Mutating a nanobody against the UPF0738 protein BN1002_00961

The target, UPF0738 protein BN1002_00961 from Bacillaceae: MKKRVLVTDSEIQNSELILKTNEAIDGLSPRGQMLVDSDQLSFVYLMEEGDEYVYILLPESVWADMKKGYDESLPVFLQAKESRIGLTGFNDELGYLAENIKGNSNYGETMAAKVETIFY

The starting nanobody binder, numbered sequentially: QVQLVESGGGLVQAGGSLRLSCAASGFTRSIIYMAWYRQAPGKQRELVAAIIGETLKNYADFVKGRFTISRGNAKNTVYLQMNSLSVEDTAVYYCATLGPNRDISDLDYWGQGTQVTVSS

Computed backbone of the complex, before any changes:
Amino acid sequence: MKKRVLVTDSEIQNSELILKTNEAIDGLSPRGQMLVDSDQLSFVYLMEEGDEYVYILLPESVWADMKKGYDESLPVFLQAKESRIGLTGFNDELGYLAENIKGNSNYGETMAAKVETIFY
Amino acid sequence: QVQLVESGGGLVQAGGSLRLSCAASGFTRSIIYMAWYRQAPGKQRELVAAIIGETLKNYADFVKGRFTISRGNAKNTVYLQMNSLSVEDTAVYYCATLGPNRDISDLDYWGQGTQVTVSS
């Protein structure tokens, strides 16, 4: 059983990128790694909860803010209610993956086209 | 050349146990993500268990605590200990891993599979 946390909204405030979720984030720790889910048109940030991994799903709806945060080198946080957790390595991983996806049909035409449009 | 080789399959009576092994070769770095999938006749391939890094694990709901994924002393070897087997567990079991694309919806490397047959 794998736990997934959906990011539903984002904002840039006080020179920070805030990724927002309605799900509980207590007990999560950042792992500093990002994956792709091309079938779901999402980036996936990896977190830990005890000895289990948790996927933070980053859908297309927040990519524009992610791009802006990347360009401005903003620290990134996952936030739920009053809790927030810094997402270490977020921008480095995002940059690496976006460059790999650019022009690369191995990720599917839809994923590649959307990443190219929003991040380039 | 990256290769994944499964072993440890065979015929076992219901209620019995098997231990599957997956050996990866041709990698220059430790593999971050390894997973076991299975495919029964006429069914789609489905996730059984996955391990990230040294210790972070997740299991499909149908496992119900019967299977344990682990890494061996060599970090490119993964085991699947399967206990309390039933006829519904009869399938070809594959190990798989991410490659440079890091796309969880399209794993880059797959083994040839090992048959597990559970008799009633």
């Amino acid at each position: 059983m794998k736990k997934r946390v959906l990011v539903t909204d984002s904002e840039i405030q006080n020179s920070e990128l805030i990724l927002k979720t309605n799900e509980a984030i207590d007990g999560l720790s950042p792992r500093g790694q990002m994956l792709v889910d091309s079938d779901q048109l999402s980036f996936v940030y990896l977190m830990e909860e005890g000895d289990e991994y948790v996927y933070i799903l980053l859908p297309e709806s927040v990519w524009a803010d992610m791009k802006k945060g990347y360009d401005e080198s903003l620290p990134v946080f996952l936030q739920a209610k009053e809790s927030r957790i810094g997402l270490t390595g977020f921008n480095d991983e995002l940059g690496y993956l976006a460059e790999n996806i650019k022009g690369n049909s191995n990720y599917g035409e839809t994923m590649a086209a959307k990443v190219e449009t929003i991040f380039y | 050349q990256v290769q994944l080789v499964e072993s440890g399959g065979g015929l076992v009576q219901a209620g019995g146990s098997l231990r599957l092994s997956c050996a990866a070769s041709g990698f220059t770095r430790s593999i971050i993500y390894m997973a076991w999938y299975r495919q029964a006749p006429g069914k789609q391939r489905e996730l059984v268990a996955a391990i990230i890094g040294e210790t972070l694990k997740n299991y499909a709901d149908f496992v119900k605590g019967r299977f344990t994924i682990s890494r061996g002393n060599a970090k490119n070897t993964v085991y699947l200990q399967m206990n309390s087997l039933s006829v519904e567990d009869t399938a070809v079991y594959y190990c798989a891993t991410l490659g440079p694309n890091r796309d969880i919806s399209d794993l880059d490397y797959w083994g040839q599979g090992t048959q597990v047959t559970v008799s009633s």

Every structure and outcome here is a computed prediction, untested by experiment.

1. Binder Leu56, in CDR2, rests against target Arg31, Glu48, Asp51, Glu52 and Tyr53, while binder Asn58 touches Tyr53 and hydrogen-bonds to its backbone. Does L56Y/N58Q strengthen the binder's hold? Prediction: No, binding gets much weaker. Tyr56 keeps only target Glu52 and Tyr53, and Gln58 trades its bond for contact with target Lys2. Neighbouring binder residues also lose contacts, suggesting that the loop is dislodged. The starting design remains the incumbent, the best so far.

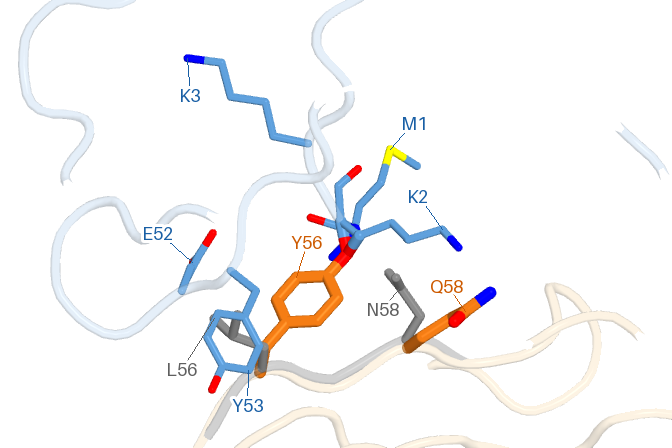
L56Y/N58Q near target Lys2, Glu52 and Tyr53, with the old binder overlaid on the new pose, old side chains gray, new ones orange and target residues blue. Each close-up shows one of several predicted models, with close polar atoms joined by dashes; the discussion ignores those that don't recur across predictions.

2. In CDR3, binder Ser105 hydrogen-bonds to target Ser38 and Asp39. Relative to the incumbent, would L56R/S105H, which also replaces the leucine against target Tyr53, raise or lower binding? Prediction: Lower it sharply, most likely. The candidate cannot be placed reliably on the target, so its contacts are unknown. Either larger side chain might crowd its site.

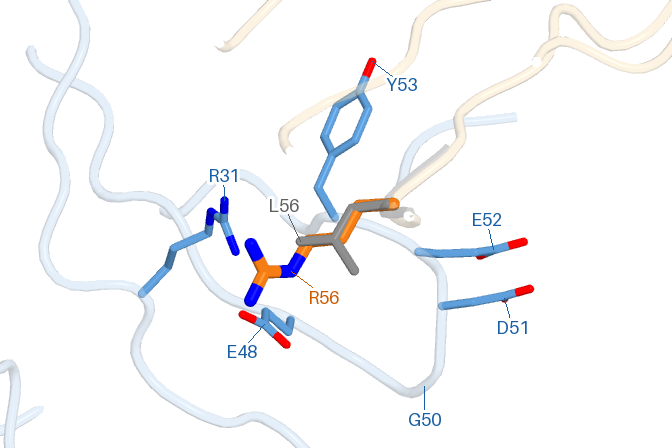
L56R, overlaid on the earlier pose, near target Arg31, Glu48 and Tyr53.

3. Binder Asp103 touches target Val36 and hydrogen-bonds to Ser38, close to the like-charged Asp37. Binder Asp106 grazes target Asn106. Does D103S/D106N hurt or help binding? Prediction: It hurts badly. No trustworthy bound structure emerges. Removing negative charge near target Asp37 looks attractive, but the bonds to Ser38 may matter more.

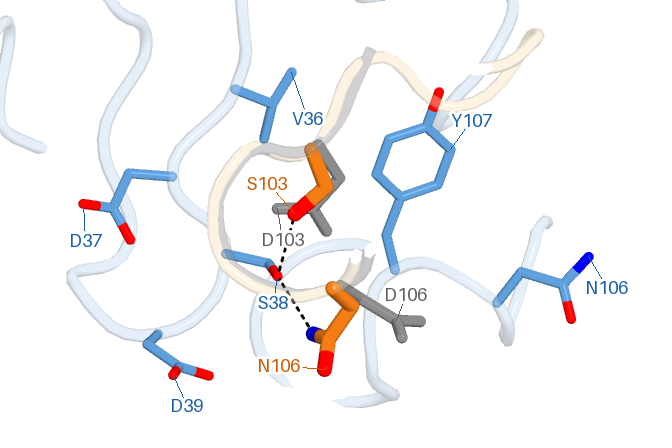
D103S/D106N near target Asp37, Ser38 and Asn106.

4. Binder Ile104 lies against target Leu35, Asp37 and Tyr55, its backbone bonded to that of Val36. True or false: would I104L boost affinity? Prediction: True, affinity goes up, and this candidate becomes the incumbent. Leu104 keeps all of this except the Asp37 contact, and binder Ser105 switches a hydrogen bond from target Ser38 to Asp37. Moving the side chain's branch outward probably suits the hydrophobic patch while freeing the aspartate for a polar partner.

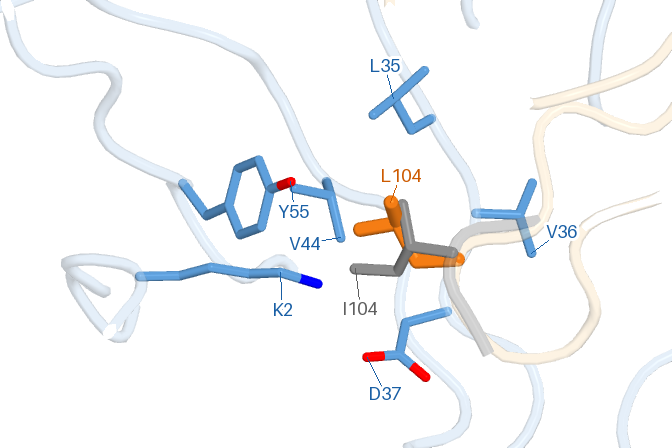
I104L near target Leu35, Asp37 and Tyr55.

5. Binder Leu56 still sits between target Tyr53 and its charged neighbours, including Asp51. Would L56M count as an affinity-maturing mutation? Prediction: No, it erodes affinity severely. Met56 retains target Arg31, Glu48, Glu52 and Tyr53 but lets go of Asp51. So small a difference hardly explains so large a drop.

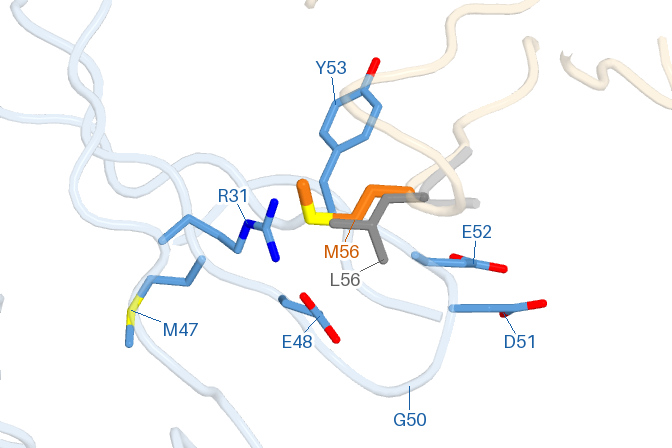
L56M near target Arg31, Glu48, Asp51 and Tyr53.

6. Binder Ile52 meets target Leu46 and Tyr53. Binder Asn58 bonds to Tyr53's backbone and now touches target Met1 and Lys2, while binder Tyr59 brushes Met1. What happens to binding with I52V/N58K/Y59W? Prediction: It decreases greatly. Val52 no longer reaches Leu46, Lys58 touches Tyr53 without the bond, and Trp59 finds no lasting partner. Thinner packing and the missing bond may both contribute.

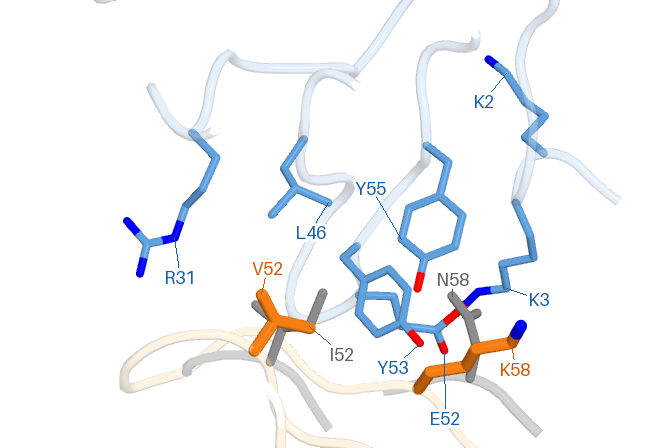
I52V/N58K near target Lys2, Leu46 and Tyr53.

7. Binder Arg102 forms a salt bridge with target Glu93, bonds to the backbones of Met34 and Val36, and leans on Leu35, Tyr96 and Leu97. Binder Leu98 also touches Leu35, and binder Tyr33 skims target Tyr55. Does Y33T/L98K/R102E tighten the hold? Prediction: No, binding gets far weaker. The bound arrangement is uncertain. Reversing the charge beside Glu93 is a natural suspect, though lysine beside the nonpolar Leu35 could also be costly.

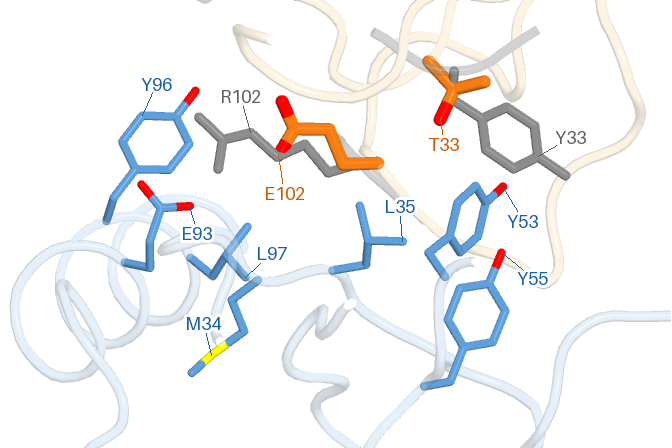
Y33T/R102E near target Leu35, Tyr55, Glu93 and Tyr96.

8. L56G removes the binder side chain lying against target Arg31, Glu48 and Asp51 through Tyr53. Should that raise or lower binding relative to the incumbent? Prediction: Lower it, most likely by a lot. Gly56 makes only glancing contact, and binder Ala50 loses target Tyr53, although binder Asn58 gains a hydrogen bond to it. Glycine probably leaves a gap and loosens the loop.

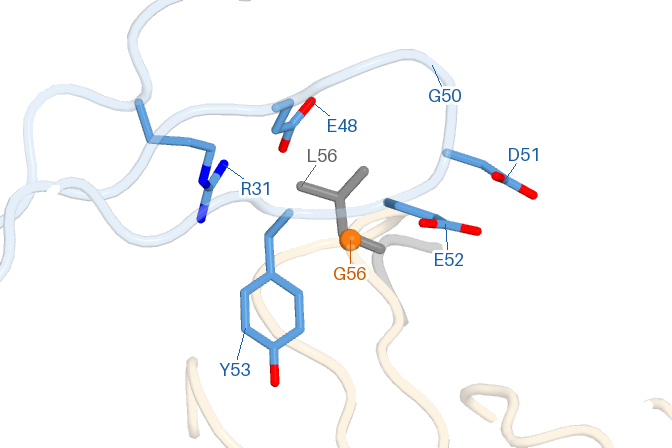
L56G near target Glu48, Asp51, Glu52 and Tyr53.

9. Binder Asn101 hydrogen-bonds to target Tyr107, binder Asp103 touches that tyrosine and bonds to target Ser38, and binder Leu56 covers target Tyr53. Does L56V/N101L/D103I hurt or help? Prediction: It hurts binding greatly. There is no dependable structure to inspect, but leucine and isoleucine cannot make side-chain hydrogen bonds, and the shorter valine may fill its site poorly.

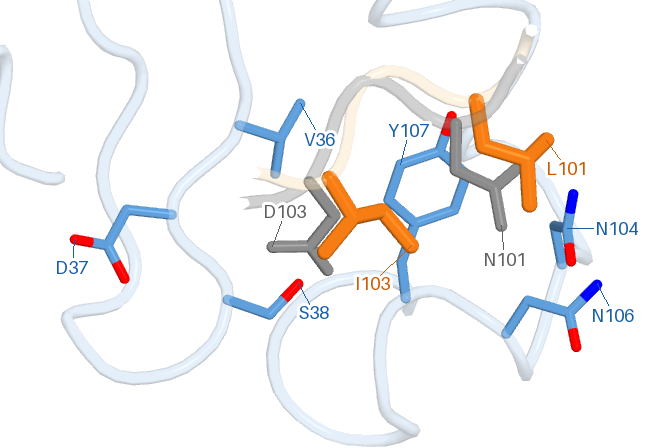
N101L/D103I near target Ser38, Asn106 and Tyr107.

10. Binder Gly53 just reaches target Arg31, binder Leu56 adjoins target Glu48, Asp51 and Glu52, and binder Leu104 nestles against target Leu35 and Tyr55. Is it true or false that G53L/L56D/L104N boosts affinity? Prediction: False; affinity falls steeply. The candidate settles into no convincing position. Plausibly, Asp56 is repelled by its acidic neighbours, and Asn104 is too polar for its patch.

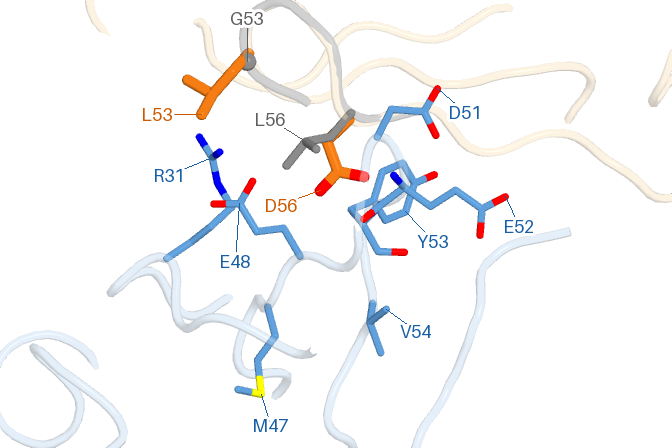
G53L/L56D, overlaid on the earlier pose, near target Arg31, Glu48 and Asp51.

11. Binder Ile52 presses on target Leu46 and Tyr53, while binder Asp103 holds target Ser38. Would I52P/D103G mature affinity? Prediction: No, it erodes affinity heavily. The new contacts cannot be assigned with confidence. Proline may distort CDR2, and glycine leaves no side chain to engage Ser38.

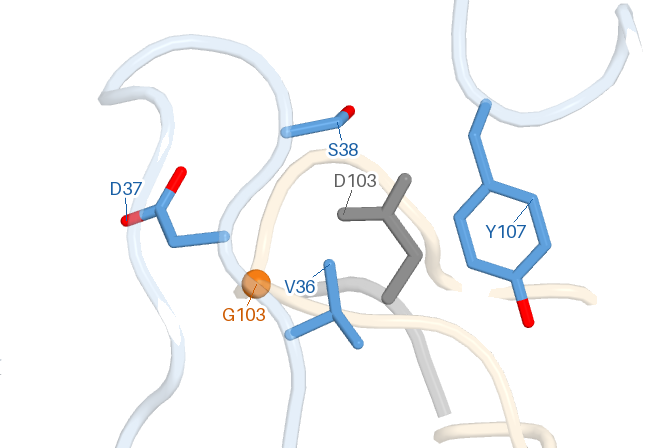
D103G, overlaid on the earlier pose, near target Asp37, Ser38 and Tyr107.

12. Binder Ile52 still contacts target Leu46 and Tyr53, binder Glu54 has no regular partner, and binder Asn101 bonds to target Tyr107. Suppose we introduce I52F/E54D/N101R: what happens to binding? Prediction: It increases, giving a new incumbent. Phe52 adds target Leu35 and Tyr55, and binder Leu104 now reaches target Val44. Arg101 stays on Tyr107 but trades its side-chain bond there for one to target Asn106's backbone, while Asp54 remains unengaged. Fuller hydrophobic packing and arginine's reach are both plausible causes, though neither is tested alone.

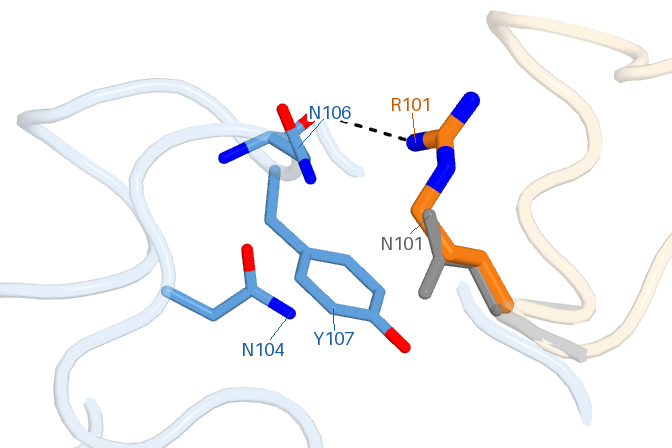
N101R near target Asn104, Asn106 and Tyr107.

13. Binder Leu56 and Asn58 both contact target Tyr53, and binder Arg101 bonds to target Asn106 and Tyr107. Does L56M/N58D/R101F strengthen the binder's grip? Prediction: No, it weakens binding markedly. Met56 gains a backbone bond to Tyr53 but loses target Asp51 and Glu52. Asp58 and Phe101 stay in contact, yet give up their bonds to the backbones of Tyr53 and Asn106, respectively, which may account for much of the loss.

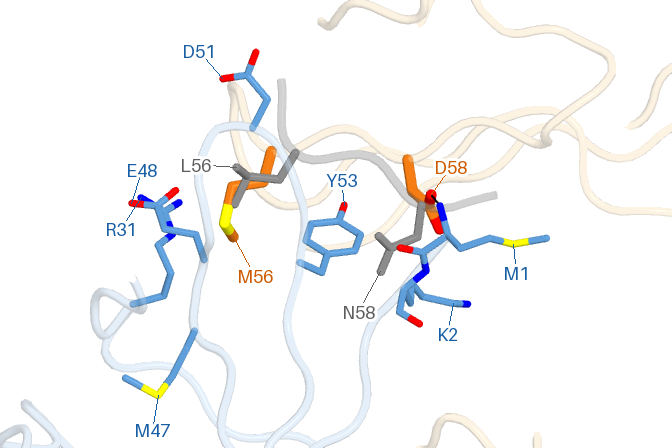
L56M/N58D near target Lys2, Arg31, Glu48 and Tyr53.

14. Binder Leu56 touches target Arg31, Glu48 and Asp51 through Tyr53, whereas binder Pro100 only grazes target Tyr96 and Asn100. Would L56M/P100K raise or lower binding against the incumbent? Prediction: Raise it, most likely, and both mutations are carried forward. Met56 again drops Asp51, and Lys100 adds just a faint touch on target Tyr107. These contacts do not explain the gain. Since L56M alone fares badly in candidate 5, either Lys100 or the mutations adopted since may make the difference.

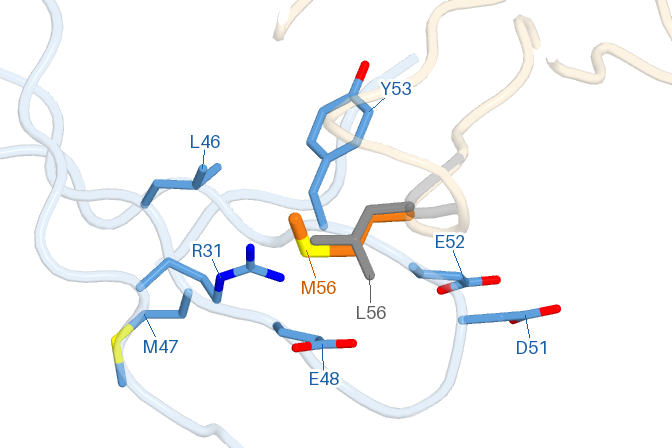
L56M near target Arg31, Glu48, Glu52 and Tyr53.

15. Binder Arg101 lies along target Tyr107 and bonds to the backbone of target Asn106. Does R101H hurt or help binding? Prediction: It hurts. His101 touches both residues and keeps its own backbone bond to Tyr107, but the bond to Asn106 disappears. Histidine probably lacks the reach to make it.

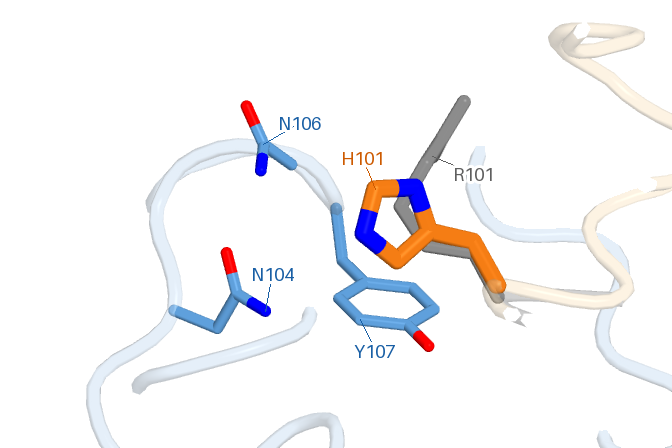
R101H near target Asn104, Asn106 and Tyr107.

16. Binder Ile32 and Asp106 make only light contact with target Gln33 and Asn106, respectively. True or false: does I32L/D106N boost affinity? Prediction: False; affinity stays about level, and the incumbent stands. Leu32 has no steady partner, while the binder's new Asn106 hydrogen-bonds to target Serine 38. A bond at the rim may gain little over one to water.

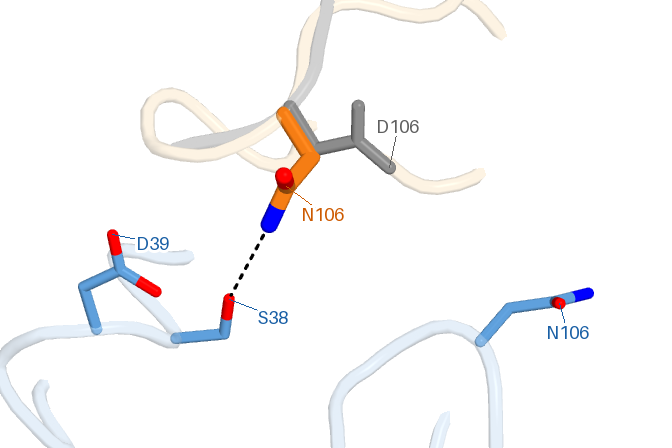
Binder mutation D106N near target Ser38, Asp39 and Asn106.

17. Binder Arg29 makes no lasting contact, binder Tyr33 skims target Tyr55, and binder Thr55 brushes target Glu48 and Asp51. Would R29F/Y33M/T55G be affinity-maturing? Prediction: No, it erodes affinity. None of the new residues engages the target steadily. Binder Asp54 gains a salt bridge to target Arg31 and a bond to Tyr53, but binder Phe52 loses target Leu35 and Leu46, and binder Ala50 loses Tyr53. CDR2 seems to shift, exchanging valuable packing for less useful polar contacts.

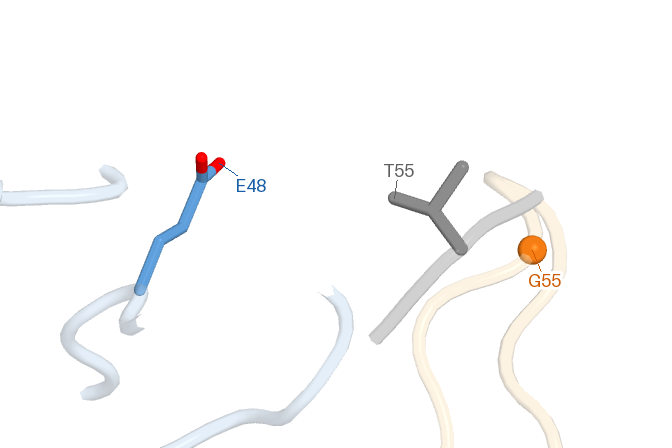
T55G near target Glu48.

The overall best is candidate 14, which carries I52F/E54D/L56M/P100K/N101R/I104L. Its interface is modelled with confidence, and it is predicted to bind far better than the starting design.

Its sequence: QVQLVESGGGLVQAGGSLRLSCAASGFTRSIIYMAWYRQAPGKQRELVAAIFGDTMKNYADFVKGRFTISRGNAKNTVYLQMNSLSVEDTAVYYCATLGKRRDLSDLDYWGQGTQVTVSS

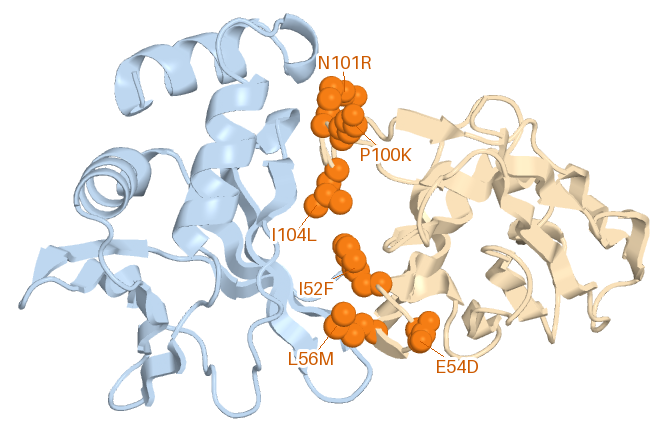
The whole final complex, with the target pale blue, the binder pale orange and side chains that differ from the start as orange spheres.

What, then, does this target want from a binder? The predictions favor hydrophobic cover for target Leu35, Val44, Leu46, Tyr53 and Tyr55, supplied by binder Leu104 and Phe52, though only the leucine's benefit is isolated. At binder position 56 they favor a medium-sized nonpolar side chain: leucine, or methionine in the final combination only.

Around that core, they favor polar binder residues that reach the target's backbone: Asn58 to Tyr53, Arg101 to Asn106, Asp103 to Ser38, and Ser105 to Ser38 and Asp39. Binder Arg102 adds the salt bridge to target Glu93 and, with Leu104, pairs backbone to backbone with target Val36.

The predictions disfavor glycine at binder position 56 and histidine at 101. Less certainly, because the mutations come in combinations, they also argue against charge or a large ring at 56, a smaller residue at 52, a polar one at 104, an acid at 102, and replacing Asn58 or Asp103.